Target: DUF2591 domain-containing protein from Burkholderiaceae

Target sequence: MKVRELICDPLDVWVCRAELEEFNGRRMGHDVIASIKAKLGVDLPYWPSRDWAIGGRIIDRERIAVYWDVDEWVALWRAESSASGTLHARGPIMAGPTALIAAMRCYVASKFGDEVPA

Starting minibinder sequence: SEEERRINRVNAILAEEVQKHPELKFHSMQVHAHHEVAESAVKKGITDPEEIRRRFREFLKEFVPKFEKEIAERRRRRGGGGAASQ

The two are predicted to dock like this:
């Protein structure tokens, strides 16, 4: 399954898996960890690709830039500007119909690459 | 780390090279072309600045018309409304 095509629940599940990999052995909020674990086990309200309160924390932490270009949202993982003023990513670039979808696809790709198991 | 320094050098070269190409009309063209060439160069262990620039110029020959064709197709589907039955 191509990460660039992930949307809705499949995208949110893979974001949860990425979060568990990122924070294995690290300290983070117990409520965030509990929400991620619940999402992987049952239906739950943890929707990082649809909830700015959740997805926005990931964007901030991962230094993901999002911008509208042409006719879609583009996300750059660990975006940097050069001395010449150009912007580039230190990892994956993804697109999506919303800024959150583009950013969450970008984060998933940063952990698992361009494809994930179905 | 040494890997990070190598990646930084590749990105610095390409950031400079991107600015030489007015055919990269959109920021997404610049970002995608930079990314593809940087990822390839890092993966293949290419560190020579002139080889990186040469690969970028060669990449653009097919990339630019392909990207513009894709944008035009998306705009046609949106402008057509019902004709874009994906």
């Amino acid at each position: 399954m191509k990460v660039r095509e992930l949307i809705c629940d499949p995208l949110d599940v893979w974001v949860c898996r990425a979060e568990l990999e990122e924070f294995n052995g690290r300290r983070m909020g117990h409520d965030v960890i509990a929400s991620i674990k619940a999402k992987l086990g049952v239906d739950l309200p943890y929707w990082p690709s649809r909830d700015w309160a959740i997805g926005g924390r990931i964007i901030d932490r991962e230094r993901i830039a999002v911008y509208w270009d042409v006719d879609e949202w583009v996300a750059l993982w660990r975006a940097e500007s050069s001395a010449s003023g150009t912007l580039h990513a230190r990892g994956p670039i993804m697109a999506g119909p919303t800024a959150l979808i583009a950013a969450m696809r970008c984060y998933v790709a940063s952990k698992f690459g361009d494809e994930v198991p179905a | 780390s040494e890997e990070e320094r190598r990646i930084n050098r590749v990105n610095a070269i390409l950031a400079e090279e991107v600015q030489k190409h007015p055919e990269l009309k959109f920021h997404s063209m610049q970002v995608h072309a930079h990314h593809e060439v940087a990822e390839s160069a890092v993966k293949k262990g290419i560190t020579d600045p002139e080889e990186i620039r040469r690969r970028f110029r060669e990449f653009l020959k097919e990339f630019v018309p392909k990207f513009e064709k894709e944008i035009a197709e998306r705009r046609r589907r949106r402008g057509g409304g019902g004709a874009a039955s994906q």

All structures and binding outcomes here are computed predictions; none is measured in an experiment.

## Candidate 1

Q: Is the binder's N8->Y variant predicted to bind the target more strongly than the starting design?

A: No, it is predicted to bind more weakly. N8, in the binder's first helix, hydrogen-bonds to target R90. With tyrosine there, the binder cannot be placed with confidence. The much longer side chain may be unable to reproduce the small amide's bond. The starting design remains the running best.

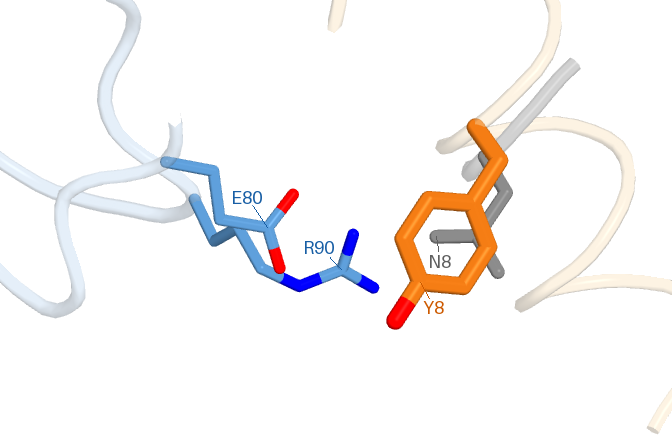
N8->Y near target E80 and R90, overlaid on the earlier pose, with the old side chain gray, the new one orange and target residues blue. Here and below, any dashes link polar atoms that lie close in one sampled model; a bond that most other predictions lack is treated as absent in the text.

## Candidate 2

Q: Is the A15->H + V31->M variant expected to bind less or more avidly than the running best?

A: Less avidly, by prediction. Binder A15, in the first helix, lies just within reach of target S82, S84 and T86, while V31, in the second, rests against target L76 and I93. No reliable complex emerges. Both replacements are larger, so crowding at either site is plausible.

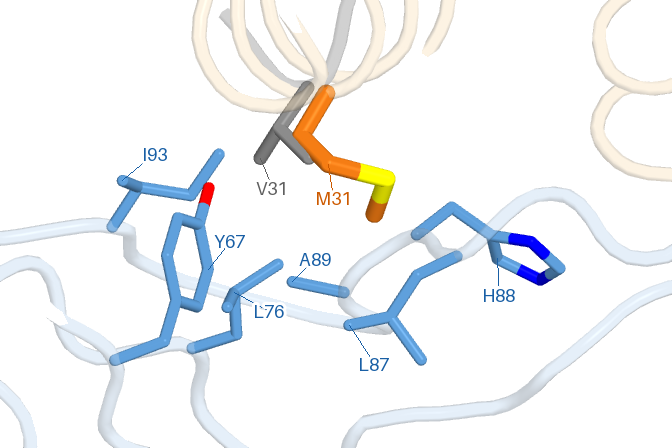
V31->M, overlaid on the earlier pose, near target Y67, L76, L87 and I93.

## Candidate 3

Q: Which direction does the predicted affinity move with H35->N + R78->K?

A: Downward. H35, in the binder's second helix, hydrogen-bonds to the backbone of target G91 and lies against G91 and I93. Binder R78, in the third helix, only grazes target D71. The variant's placement is uncertain. Asparagine may lack the reach and surface of the histidine ring, though the two substitutions are not tested apart.

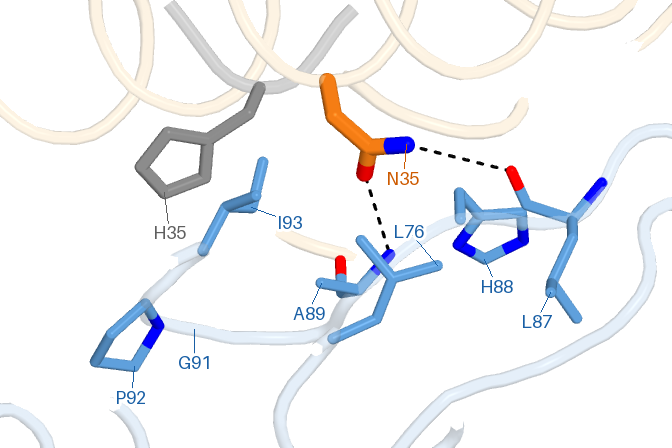
H35->N beside target G91, P92 and I93.

## Candidate 4

Q: True or false: relative to the running best, E4->D + H35->Q is predicted to favor binding.

A: False; it is predicted to disfavor binding. Binder E4, in the first helix, has only a marginal contact with target R90, whereas binder H35 engages target G91 and I93. Again no dependable pose results. Two setbacks with amides at position 35 suggest that the ring matters, but each comes with a second substitution.

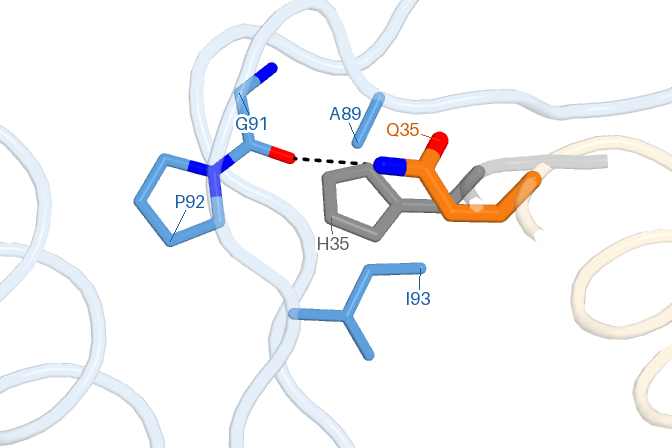
H35->Q with target A89, G91, P92 and I93.

## Candidate 5

Q: Indicate whether Q19->T + R74->Q raises, lowers or preserves predicted binding.

A: It lowers predicted binding. Q19, in the binder's first helix, hydrogen-bonds to target S84 and touches T86. Binder R74, in the third helix, forms salt bridges with target D71 and E72. The variant has no clear docking position. Threonine shortens the reach and glutamine removes the positive charge; either could account for the loss.

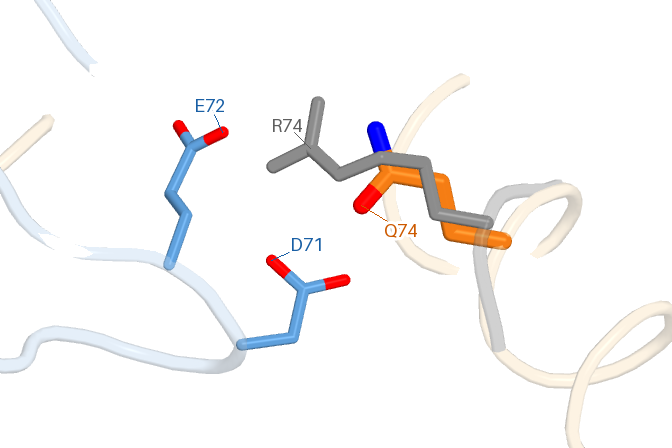
R74->Q, overlaid on the earlier pose, near target D71 and E72.

## Candidate 6

Q: Is N11->D deleterious to modelled binding?

A: Yes, it is predicted to be deleterious. N11, in the binder's first helix, sits against target H88. Aspartate is nearly the same shape, yet the complex becomes uncertain. This spot may prefer a small neutral amide, which can donate hydrogen bonds and costs less to shield from water than a carboxylate.

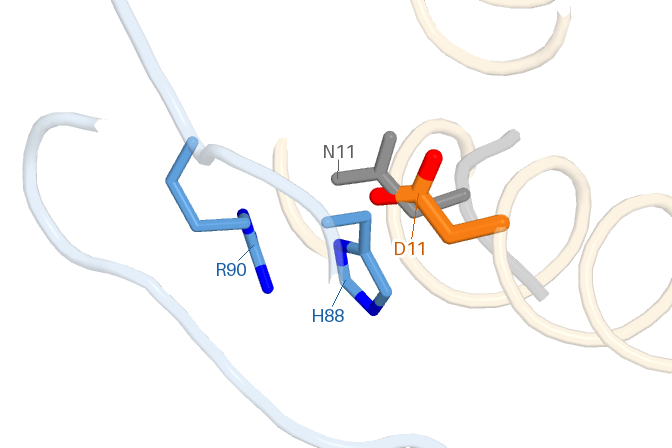
N11->D beside target H88 and R90.

## Candidate 7

Q: Is the Q19->H + H34->Y variant predicted to bind the target more strongly?

A: No, its computed binding is weaker. Binder Q19 reaches target S84 and T86, and H34, in the binder's second helix, leans on target H88. With no trustworthy pose, the cause is open: histidine may not mimic glutamine's flexible amide, or tyrosine may be too large beside target H88.

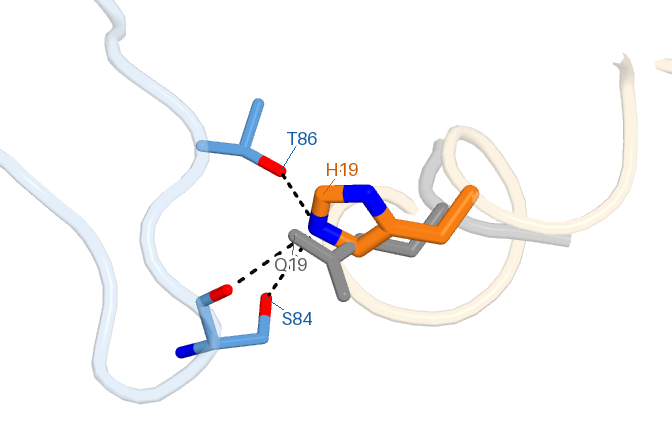
Q19->H near target S84 and T86.

## Candidate 8

Q: Is the H27->L variant expected to bind less or more avidly than the running best?

A: Far more avidly, by prediction. H27, in the binder's second helix, contacts target Y67; leucine keeps that contact and also reaches target L87. These two strand residues offer a hydrophobic surface that probably suits leucine better than a polar ring.

Elsewhere, the backbone of binder A15 gains a hydrogen bond to target S84, binder R74 adds a salt bridge to target D69, and binder R75 meets target V70. Binder S28 loses its packing against target D69. This variant becomes the running best.

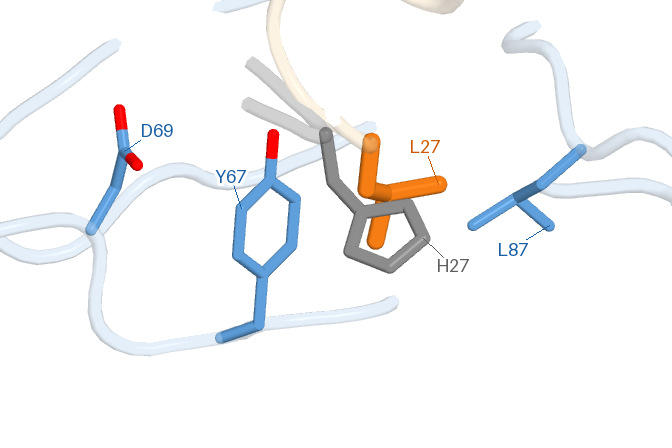
H27->L among target Y67, D69 and L87.

## Candidate 9

Q: Which direction does the computed affinity move with N11->Q + R74->K?

A: Downward. Binder Q11 still touches target H88. Binder R74, however, pairs with target D69, D71 and E72 and hydrogen-bonds to the D69 backbone, while lysine retains only the D71 salt bridge. Binder R75 and R78 also let go of target V70, although the first helix gains contacts with target T86. Arginine's broad charged group seems better suited to this acidic turn, but a cost from N11->Q cannot be excluded.

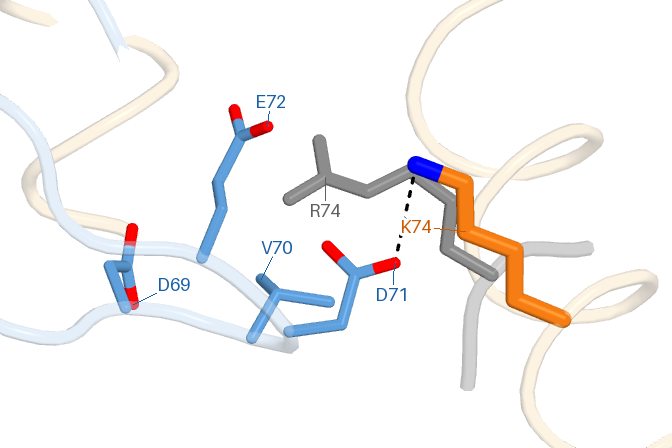
R74->K with target D69, V70, D71 and E72.

## Candidate 10

Q: True or false: relative to the running best, V31->I + H34->Y is expected to favor binding.

A: False; it is expected to disfavor binding strongly. Binder V31 fits against target L76 and I93, and binder H34 against target H88. Both substitutions add bulk to the same helical face, and no convincing complex remains. That face may lie too close to the target's strands to accept one or both.

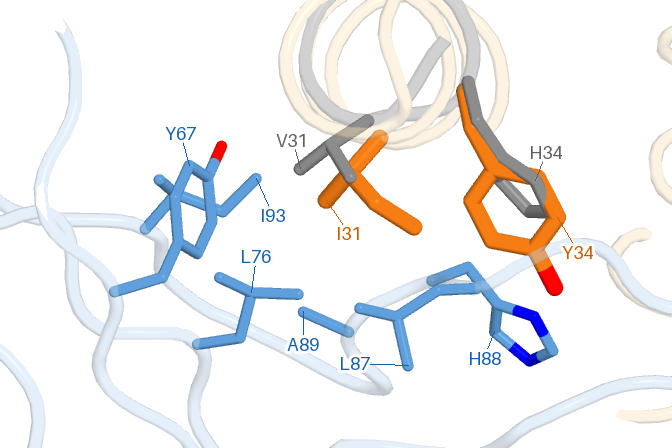
V31->I + H34->Y, overlaid on the earlier pose, near target L76, H88 and I93.

## Candidate 11

Q: Indicate whether H32->Y raises, lowers or preserves modelled binding.

A: It roughly preserves modelled binding. H32, in the binder's second helix, only brushes target I93, whereas tyrosine settles against it. Binder F26 gains contact with target V70, and binder S28 with target D69, but binder R74 loses its bonds to D69 and its packing against target E72. The gains and losses may cancel, and the running best is unchanged.

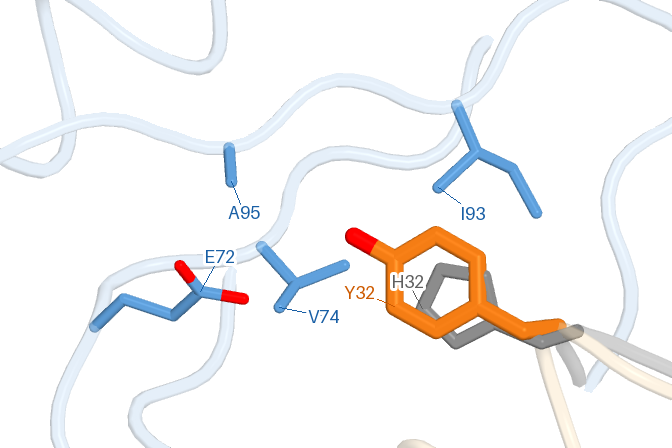
H32->Y near target E72, V74, I93 and A95.

## Candidate 12

Q: Is A15->L deleterious to predicted binding?

A: Yes, severely so in the prediction. The backbone of binder A15 hydrogen-bonds to target S84, so the first helix passes very close to the target here. With leucine, the binder finds no well-defined position. There is probably room for a methyl group and little more, consistent with the earlier candidate containing A15->H.

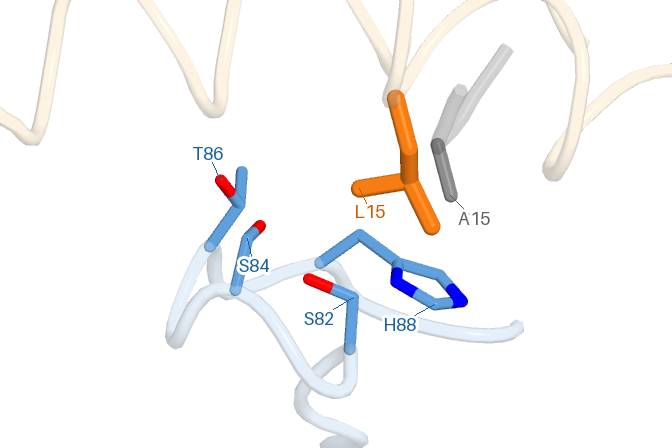
A15->L beside target S82, S84, T86 and H88.

## Candidate 13

Q: Is the L27->Y + V31->L variant predicted to bind the target more strongly?

A: No, it is predicted to bind far more weakly. Binder Y27 touches target L87 and hydrogen-bonds to its backbone, but gives up target Y67. Binder L31 keeps target L76 and trades I93 for Y67 and L87, while binder Q19 stops packing against target S84. The new contacts apparently cannot replace the fit of the smaller pair, though neither substitution can be blamed alone.

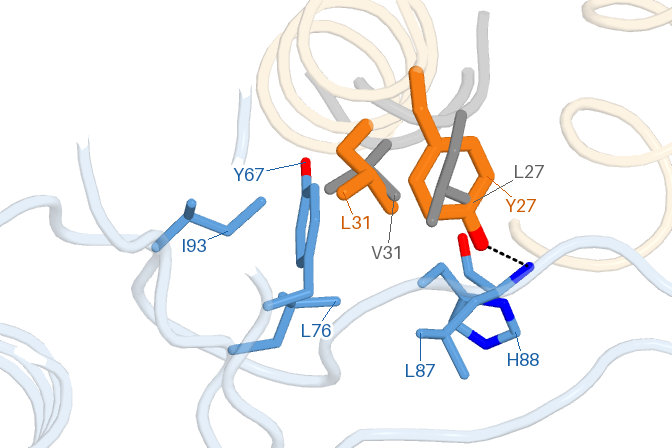
L27->Y + V31->L among target Y67, L76, L87 and I93.

## Candidate 14

Q: Is the Q30->V + V37->F variant expected to bind less or more avidly than the running best?

A: Much less avidly, by prediction. Binder Q30 scarcely reaches target T86 and binder V37 has no lasting target contact, so contacts do not explain the result. The variant cannot be docked reliably; one possibility is a disturbance of the second helix, where both residues sit.

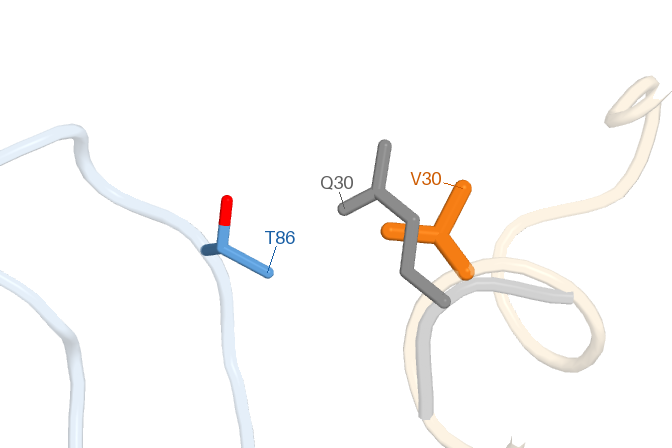
Q30->V near target T86.

## Candidate 15

Q: Which direction does the predicted affinity move with N11->I?

A: Sharply downward. Asparagine at binder position 11 lies against target H88, and isoleucine leaves the bound arrangement unresolved. Together with the aspartate variant and the pair containing glutamine, this suggests a site that favors a side chain that is short, polar and uncharged.

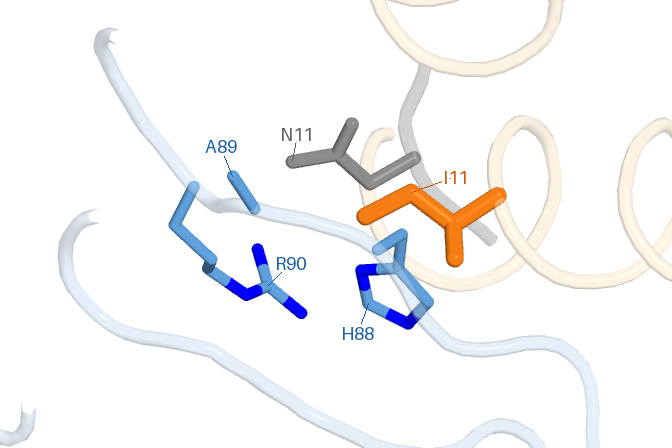
N11->I with target H88, A89 and R90.

## Candidate 16

Q: True or false: relative to the running best, F26->T is predicted to favor binding.

A: True; predicted binding improves. Position 26 lies in the binder loop before the second helix, and neither phenylalanine in the running best nor threonine holds a steady target contact. Contacts therefore offer no explanation, although a small polar residue might suit the entry to the helix. F26->T joins H27->L in the running best.

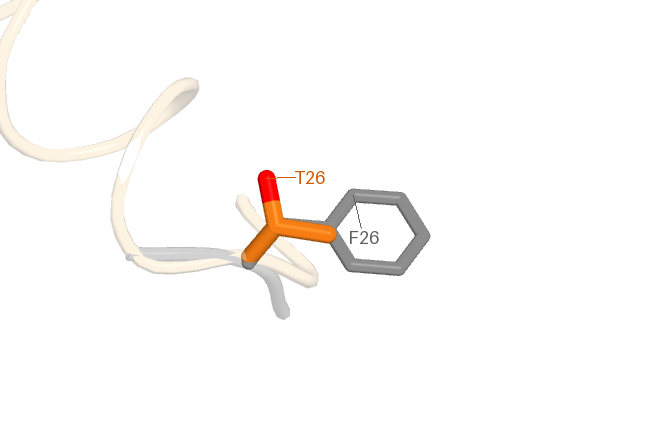
F26->T, with no target residue close enough to be drawn.

## Candidate 17

Q: Indicate whether H32->Y + R75->K raises, lowers or preserves computed binding.

A: It raises computed binding. Binder H32 touches target I93, and the larger tyrosine ring spans both I93 and target V74, a hydrophobic pair. In the binder's third helix, K75 rests on target V70 as arginine does. Binder A15 and V18 gain contacts with target T86. Binder Q19 loses its packing there and its bond to the target S84 backbone, and binder H35 loses target P92.

H32->Y alone is about neutral before F26->T is present, so the gain may depend on the lysine, the altered loop or a combination. Both substitutions enter the running best.

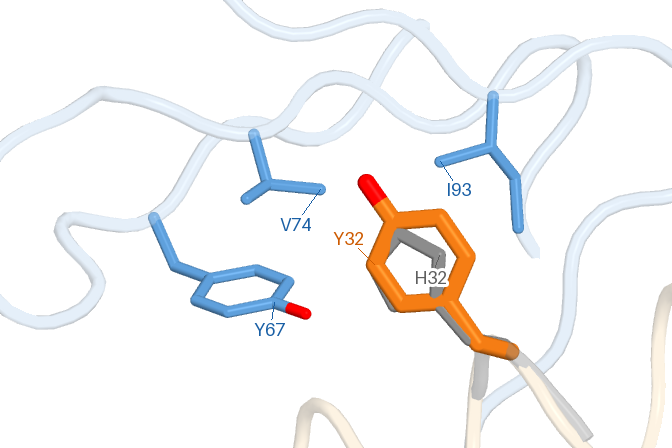
H32->Y beside target Y67, V74 and I93.

## Candidate 18

Q: Is S28->K deleterious to modelled binding?

A: Yes, it is predicted to be highly deleterious. S28, in the binder's second helix, hydrogen-bonds to target Y67 and D69. K28 bonds to them through its backbone, lies against target D69 and V74, and forms a salt bridge with target E72. Meanwhile binder A15 loses its hold on target S84 and T86, though binder Q19 regains contacts there. The long side chain may shift the binder enough to outweigh an attractive charge pair.

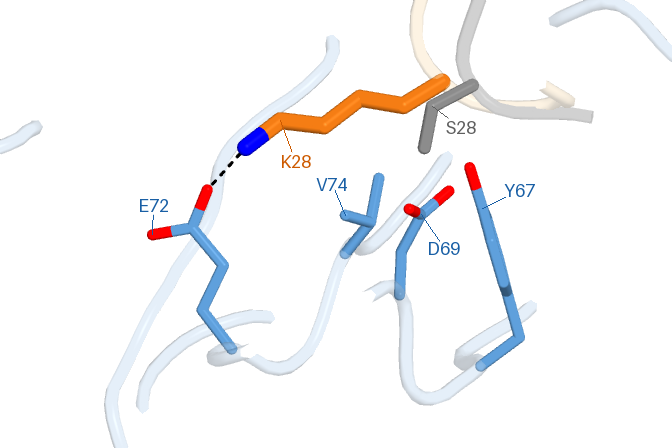
S28->K among target Y67, D69, E72 and V74.

## Candidate 19

Q: Is the V31->P variant predicted to bind the target more strongly?

A: No, its predicted binding is far weaker. Binder V31 supplies a compact hydrophobic contact with target L76 and I93, and the proline variant has no credible pose. Proline changes that shape and lacks the backbone hydrogen-bond donor a helix needs, so it probably disturbs both the packing and the second helix.

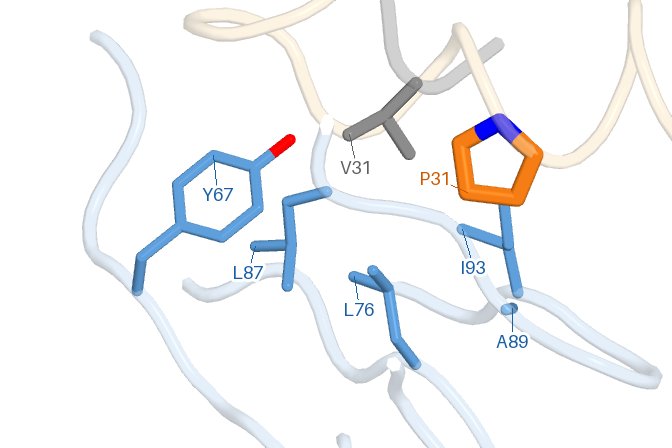
V31->P, overlaid on the earlier pose, near target Y67, L76, L87 and I93.

## What the predictions favor

The best design overall carries F26->T + H27->L + H32->Y + R75->K and is predicted to bind far better than the start, with a confidently modelled interface.

Final sequence: SEEERRINRVNAILAEEVQKHPELKTLSMQVYAHHEVAESAVKKGITDPEEIRRRFREFLKEFVPKFEKEIAERKRRRGGGGAASQ

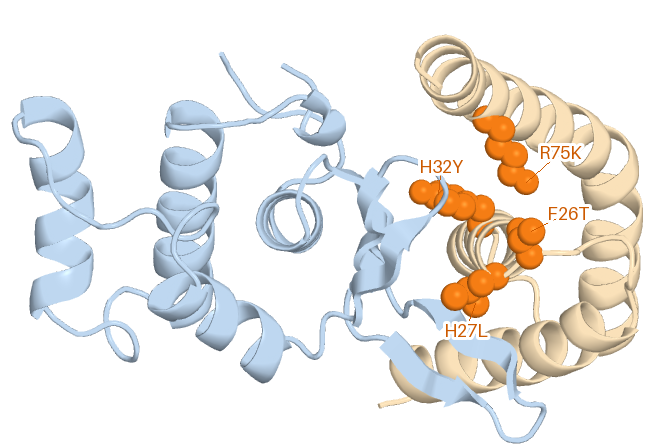
The whole final complex, with the target pale blue, the binder pale orange and side chains that differ from the start as orange spheres.

The predictions favor a second helix that fits closely against the target's hydrophobic strand residues. Binder L27, on target Y67 and L87, brings the largest predicted gain from one substitution. Compact binder V31 meets target L76 and I93, while binder H34 and H35 engage target H88 and G91, respectively. Binder position 28 does better with serine, bonding to target Y67 and D69, than with lysine. Tyrosine is accommodated at position 32, and threonine is preferred to phenylalanine at loop position 26.

On the first helix, the favored side chains are small or polar: N8 for target R90, N11 for target H88, and A15 and Q19 for target S84 and T86. On the third, R74 supplies a broad positive group for target D69, D71 and E72, while binder I71, K75 and R78 contact target V70.

The predictions argue against bulk at binder positions 8, 15 and 28, an acidic or hydrophobic residue at 11, and proline at 31. Less certainly, since the evidence comes from paired substitutions, they also discourage enlarging L27, V31 or H34 and replacing Q19, H35 or R74.